Target, a ParE-like toxin domain-containing protein from Methanomicrobia: MIFSRTTMFELKFHPAVKKDLKKIGKSVAREIKDKHFRNIKENPSTSENLSHMFKGLKSYHFKSGTVEYRIIHEIYECENIVIVLLIGKRENLYSKLKRRID

Starting binder, a nanobody: EVQLVESGGGLVQAGGSLRLSCAASGFTVRYAAMDWYRQAPGKQRVVVASIGVFGYTFYSNSVKGRFTISRDNAKNTVYLQMNSLKPEDTAVYYCAAGGGGPGSPGSPAYWGQGTQVTVSS

Modelled complex:
Amino acid sequence: MIFSRTTMFELKFHPAVKKDLKKIGKSVAREIKDKHFRNIKENPSTSENLSHMFKGLKSYHFKSGTVEYRIIHEIYECENIVIVLLIGKRENLYSKLKRRID
Amino acid sequence: EVQLVESGGGLVQAGGSLRLSCAASGFTVRYAAMDWYRQAPGKQRVVVASIGVFGYTFYSNSVKGRFTISRDNAKNTVYLQMNSLKPEDTAVYYCAAGGGGPGSPGSPAYWGQGTQVTVSS
Repeated sequence: MIFSRTTMFELKFHPAVKKDLKKIGKSVAREIKDKHFRNIKENPSTSENLSHMFKGLKSYHFKSGTVEYRIIHEIYECENIVIVLLIGKRENLYSKLKRRID
Repeated sequence: EVQLVESGGGLVQAGGSLRLSCAASGFTVRYAAMDWYRQAPGKQRVVVASIGVFGYTFYSNSVKGRFTISRDNAKNTVYLQMNSLKPEDTAVYYCAAGGGGPGSPGSPAYWGQGTQVTVSS
């Protein structure tokens, strides 16, 4: 039986994500807002789990041009919320995330 | 090796309070989503409280306003403060980690052995 889920998750953002979006540029930021945030809102559980150190965080992967990007988020299913924590390129993702948490 | 060890359970009168502790080893609670689940006799294990990596919290409707989840990163320990306890809170309480975030549909990868809480009327 297929459930009729018409309610998407509400996105909330860590304050530093605004700076992340500025750093990656207007074109990629627009792509994120128009497509990738919608994908996350519709089915955030399909994002990949981060490993070991960051238990419970999800990583949504996409490419824009030849560059690989990641959107790191946490799902709060009972409150129907996803909090976006970090947006950036694949490189040095875990060290960036640790610094943002610390 | 990941270990989670719960303590602080016991028998308490309705209206009373208890604080559960979950000592973690083999990982750092600072960087992990942590959960408290409970299982009443004959019932399924259900999440009652969660705390995310950035400190956002979730509570089931049955405990919201009465229970508080917190963590002490220096002691690598997660707490569940339980106030205004009711007989229906009687259950084995489990600490868990790695469930994909607070309220996530994913199952936690790591579980403690549980601590019994019994609330008498």

The site spans a target loop carrying Met53, Phe54 and Lys55, strands carrying Glu74, Tyr76, Ile83 and Leu85, and a helix ending at Ile101. The binder's CDR1 follows the loop, CDR2 covers the strands and helix end, and CDR3 reaches target Tyr76.

All structures and binding effects here are inferred by computation, not observed. Numbering is sequential along each chain, and residues are the binder's unless labelled as the target's. Each variant is made from and compared with the baseline, the best design so far.

## Variant 1

What do p.Gly52Arg in CDR2 and p.Gly100Lys in CDR3 do?

Result: Computed binding goes down sharply. Gly52 lies lightly against target Glu74 and Tyr76, and Gly100 against target Gly56, Lys58 and Ile75. The variant has no reliable placement, perhaps because long cationic side chains cannot fit there.

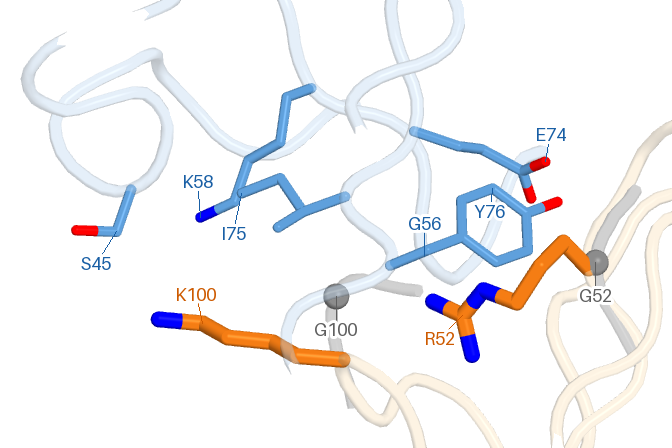
p.Gly52Arg and p.Gly100Lys overlaid on the baseline pose near target Lys58 and Glu74, with old side chains gray, new ones orange and target residues blue. In every panel, a dashed line is a polar contact in that particular model; the text counts only contacts that most of the models share.

## Variant 2

How does CDR3 respond to p.Gly98Arg and p.Pro102Arg?

Result: The variant is predicted to bind more tightly and becomes the baseline. Gly98 only grazes the target loop, whereas Arg98 rests against target Gly56 and Tyr76 and hydrogen-bonds to the target Ile75 backbone. Arg102 gives up proline's contacts with target Glu74 and Tyr76. The binder shifts, and Arg30 gains a salt bridge to target Asp102. Arg98 seems the likelier contributor, though it is not tested alone.

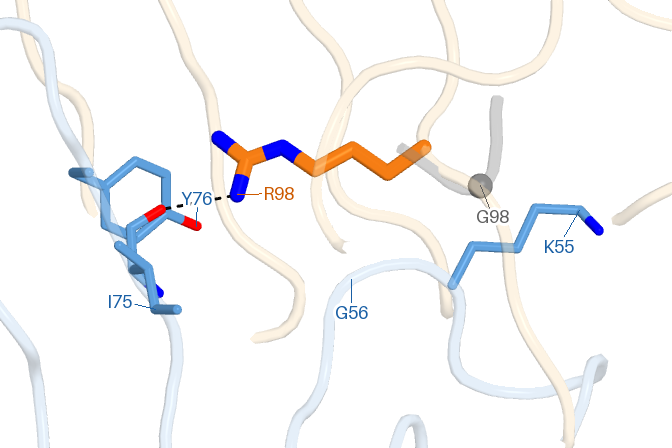
p.Gly98Arg with target Gly56, Ile75 and Tyr76.

## Variant 3

What if CDR2 takes p.Gly52Glu and p.Tyr56Glu?

Result: The pair is predicted to be severely damaging. In the baseline, the Gly52 backbone hydrogen-bonds to target Tyr76, and Tyr56 covers target His14, Ile83 and Leu85. No dependable pose emerges. Carboxylates probably suit neither that largely nonpolar patch nor nearby target Glu74.

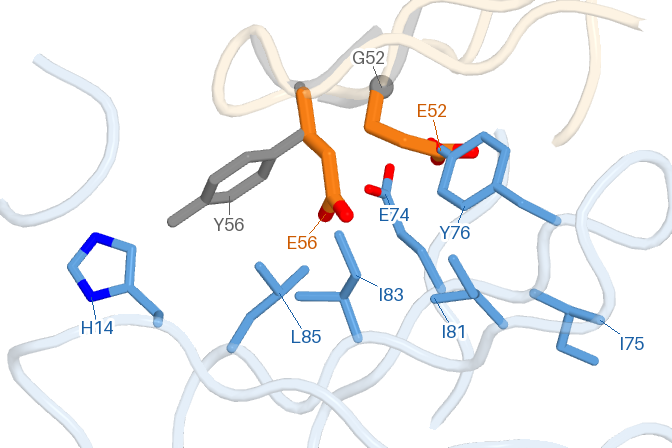
p.Gly52Glu and p.Tyr56Glu overlaid on the baseline pose near target Glu74, Tyr76 and Ile83.

## Variant 4

How does p.Tyr31Phe in CDR1 fare with p.Gly52Val?

Result: Computed binding goes far down. Tyr31 contacts target Met53, Phe54 and Ile101 and hydrogen-bonds to target Asp102 and the target Lys55 backbone. Phe31, lacking the hydroxyl, merely brushes target Ile101 in a different pose. Val52 touches target Tyr76 without glycine's hydrogen bond.

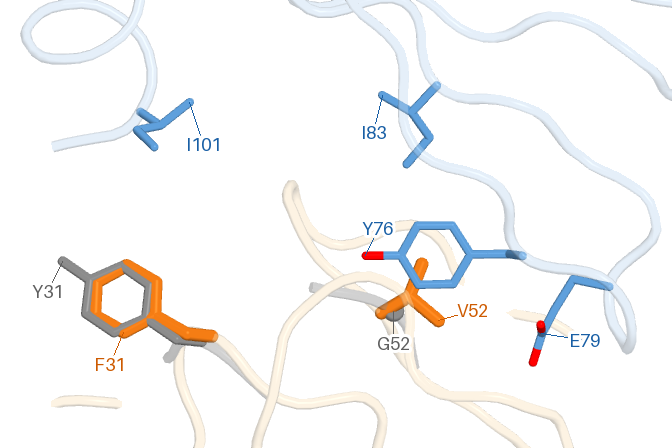
p.Tyr31Phe and p.Gly52Val near target Tyr76 and Ile101, with the old binder overlaid on the new pose.

## Variant 5

What about p.Tyr31Leu with p.Tyr59Asn in CDR2?

Result: The variant is predicted to bind more weakly. Leu31 retains target Met53 and Ile101 but loses tyrosine's hydrogen bonds, and Phe27, Ala32 and Ala33 release target Lys55. Asn59 preserves the backbone bond to target Glu79, so suspicion falls on position 31.

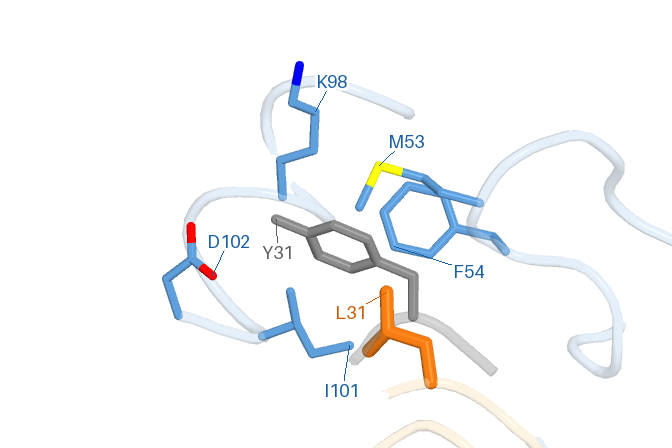
p.Tyr31Leu with target Met53, Ile101 and Asp102.

## Variant 6

What follows from p.Ala33Asp in CDR1 and p.Gly99Lys in CDR3?

Result: They are predicted to be highly damaging. Asp33 loses alanine's backbone bond to target Lys55 and sits near target Glu74, which probably repels it. The binder shifts, also breaking Tyr31's bond to target Lys55. Gly99 skims target Gly56, but Lys99 finds no lasting partner.

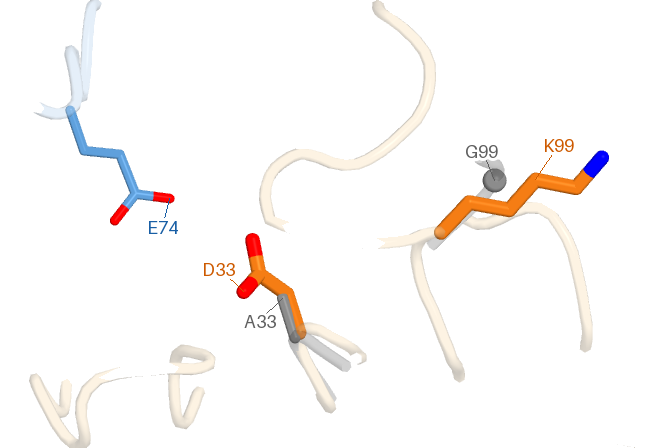
p.Ala33Asp and p.Gly99Lys with target Glu74, the old binder overlaid on the new pose.

## Variant 7

How do p.Phe58Leu in CDR2 and p.Gly101Gln in CDR3 perform?

Result: Computed binding goes down steeply. Phe58 spans target Tyr76, Glu79, Ile81 and Ile83, while the smaller leucine reaches only target Tyr76 and Ile81. Gln101 loses glycine's faint contact with target Asn49. The shifted pose brings Asp35 near target Glu79, a likely repulsion.

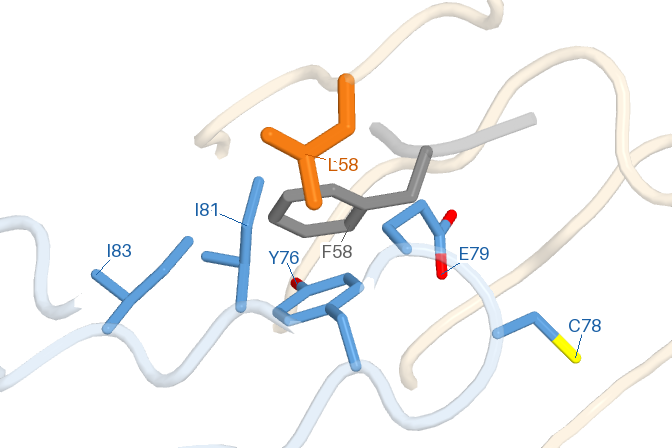
p.Phe58Leu with target Tyr76, Ile81 and Ile83.

## Variant 8

What happens with p.Phe54Thr in CDR2 and p.Gly99Tyr?

Result: The variant is predicted to bind much more weakly. Binder Phe54 nestles among target His14, Leu85, Leu97, Arg100 and Ile101. Threonine probably underfills this space, and Tyr99 may crowd target Gly56, but no trustworthy pose is available to check.

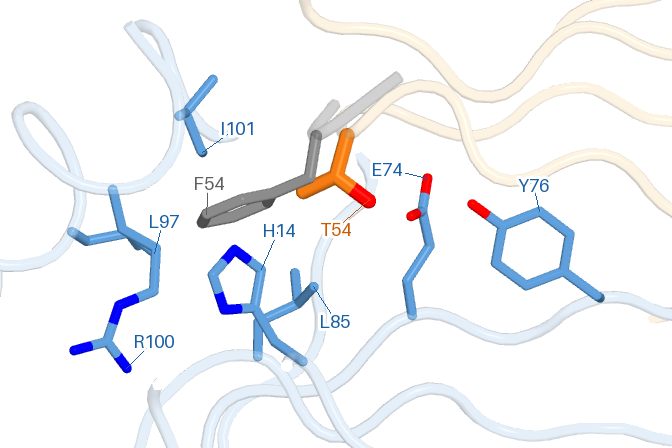
p.Phe54Thr with target His14, Leu85 and Ile101.

## Variant 9

What is the effect of p.Gly52His with p.Ser104Thr in CDR3?

Result: The combination is predicted to be very damaging, and its placement is uncertain. Ser104 has no stable contact to lose, so a bulky ring at position 52, against target Tyr76, is the more plausible cause.

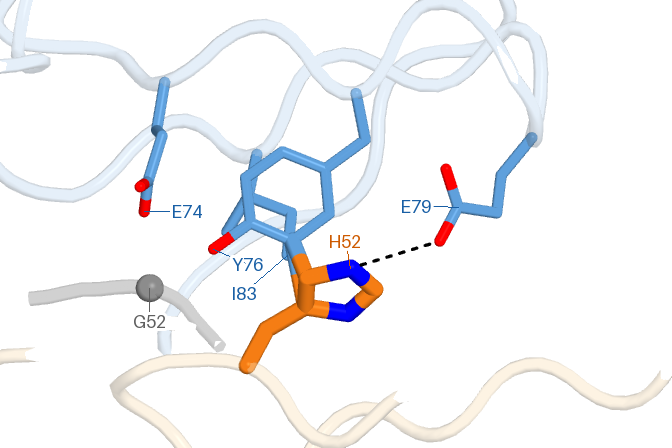
p.Gly52His with target Glu74 and Tyr76.

## Variant 10

How does CDR2 respond to p.Val53Ile and p.Phe58Arg?

Result: Computed binding goes down. Ile53 trades valine's packing against target Glu74 for target Phe54, keeping its backbone bond. Arg58 gains a salt bridge to target Glu79 but leaves target Ile83. The charge pair may not repay the lost aromatic packing.

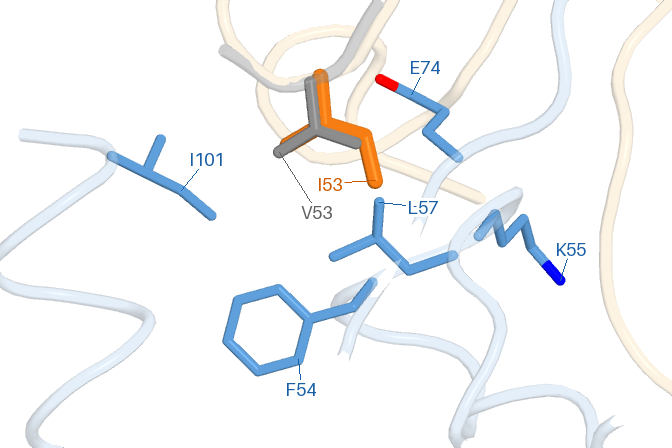
p.Val53Ile with target Phe54, Leu57 and Glu74.

## Variant 11

What do p.Tyr31Ile and p.Gly99Glu bring?

Result: The variant is predicted to bind far more weakly. Of tyrosine's partners, Ile31 keeps only target Met53, and neighbouring CDR1 residues again release target Lys55. Glu99 hardly reaches that lysine and forms no salt bridge. Tyr31 appears to hold CDR1 in place.

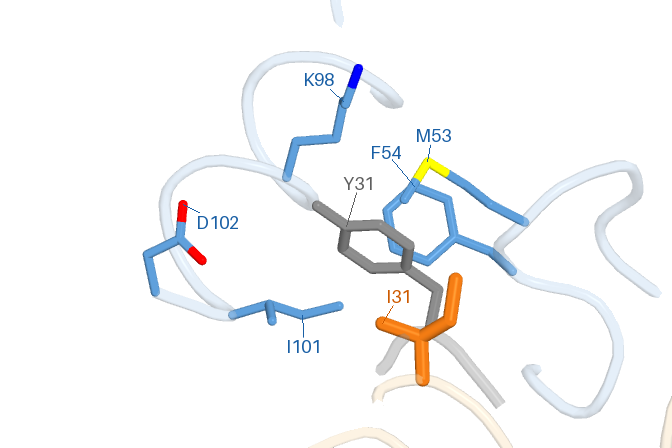
p.Tyr31Ile with target Met53, Phe54 and Asp102.

## Variant 12

What happens with p.Ala33Ser and p.Ser104Thr?

Result: The pair is predicted to be advantageous, and both enter the baseline. Ser33 keeps the backbone bond to target Lys55, and its small, neutral side chain adds a hydrogen bond to target Glu74. Thr104, unlike serine, bonds to target Asn49 through backbone and side chain. Either or both may explain the gain.

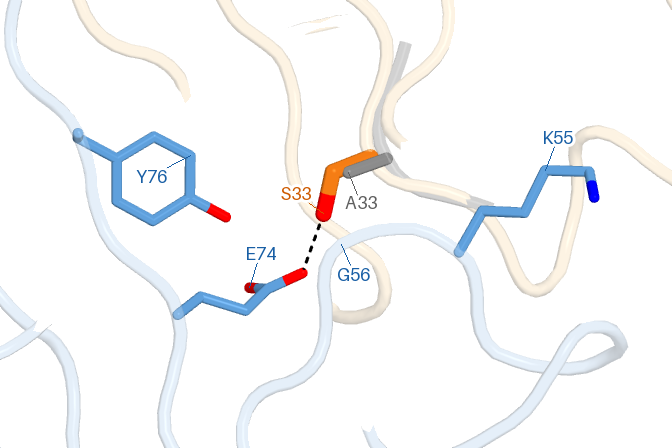
p.Ala33Ser with target Lys55 and Glu74.

## Variant 13

How do p.Ser33Arg and p.Val53Lys fare?

Result: Computed binding goes down greatly, with no credible pose. Both original residues contact acidic target Glu74, but opposite charge is apparently insufficient. Arg33 may be too large, and Lys53 would put a charge where valine meets nonpolar target Leu57 and Ile101.

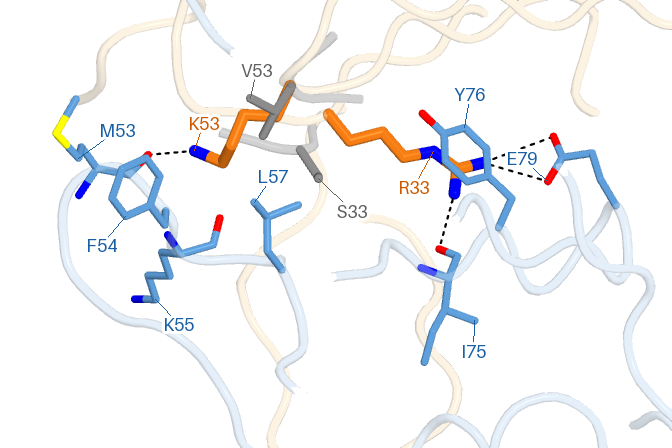
p.Ser33Arg and p.Val53Lys with target Lys55, Leu57 and Tyr76.

## Variant 14

What about p.Phe58Trp with p.Tyr110Arg in CDR3?

Result: The variant is predicted to bind more weakly. In a shifted pose, the larger Trp58 meets target Cys78 and Glu79 but leaves target Tyr76, Ile81 and Ile83. Arg110 loses tyrosine's contact with target Lys55, possibly because both are positive.

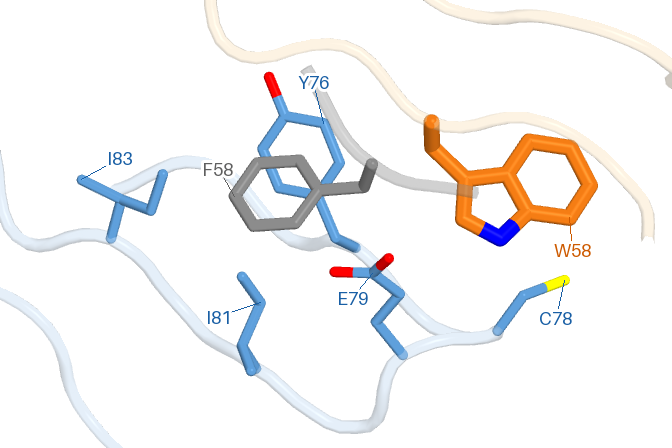
p.Phe58Trp with target Tyr76, Cys78 and Glu79.

## Variant 15

What follows from p.Gly52Ser and p.Phe54Trp?

Result: They are predicted to be strongly damaging. Ser52 loses the backbone bond to target Tyr76. Trp54 picks up target Ile83 but abandons target Leu97, Arg100 and Ile101. Added bulk may drive the accompanying shift, which separates Ser33 from target Lys55.

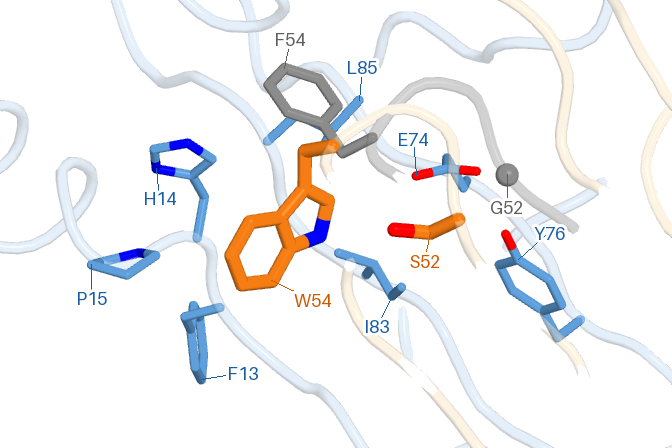
p.Gly52Ser and p.Phe54Trp with target His14, Tyr76 and Ile83.

## Variant 16

What do p.Tyr59Trp and p.Arg98Leu do?

Result: Computed binding goes down. Trp59 loses the backbone bond to target Glu79. Leu98, whose side chain cannot donate hydrogen bonds, drops arginine's link to target Ile75 and only skims target Lys55 and Gly56.

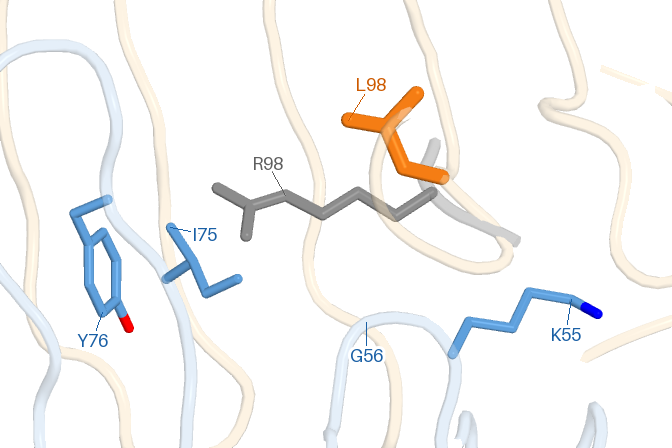
p.Arg98Leu with target Gly56 and Ile75.

## Variant 17

How does p.Gly52Ser perform with p.Phe54Met?

Result: The variant is predicted to bind much more weakly. Ser52 touches target Tyr76 without the backbone bond, and flexible Met54 misses the target helix just as tryptophan does. The similar losses suggest that the shared Ser52 displaces the binder, although it is never tested alone.

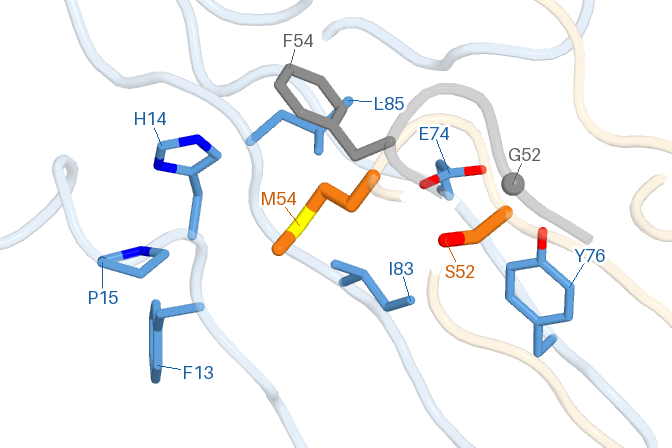
p.Gly52Ser and p.Phe54Met with target His14, Tyr76 and Leu85.

## What do the predictions favor?

The best design is variant 12, carrying p.Ala33Ser, p.Gly98Arg, p.Pro102Arg and p.Ser104Thr. It is predicted to bind far more tightly than the start, with a confidently modelled interface.

Final sequence: EVQLVESGGGLVQAGGSLRLSCAASGFTVRYASMDWYRQAPGKQRVVVASIGVFGYTFYSNSVKGRFTISRDNAKNTVYLQMNSLKPEDTAVYYCAARGGGRGTPGSPAYWGQGTQVTVSS

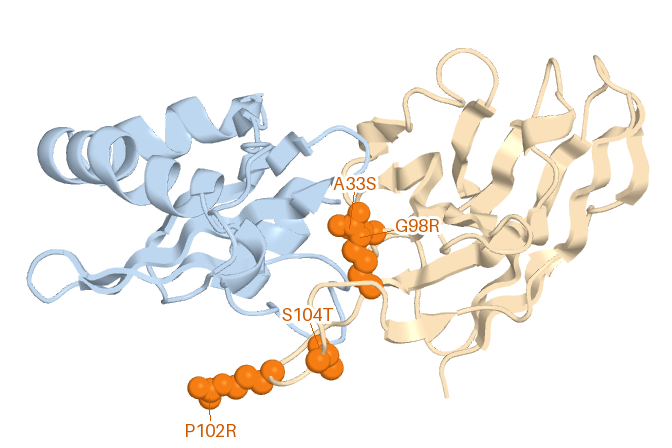
The final complex, with the target pale blue, the binder pale orange and side chains that differ from the start as orange spheres.

Since substitutions come in pairs, single-position preferences are inferences. In CDR1, the predictions favor Tyr31, with both ring and hydroxyl, and a small hydrogen-bond donor at 33 facing target Glu74. Both pair their backbones with target Lys55.

In CDR2, they favor glycine at 52, compact nonpolar valine at 53, phenylalanines at 54 and 58, and tyrosine at 56 over the target's hydrophobic surface. In CDR3, they favor hydrogen bonding from Arg98 to the target Ile75 backbone and from Thr104 to target Asn49.

They disfavor a side chain at 52, acids near target Glu74, long cations at 33 and 53, aliphatic residues at 31, and either shrinking or enlarging the CDR2 phenylalanines.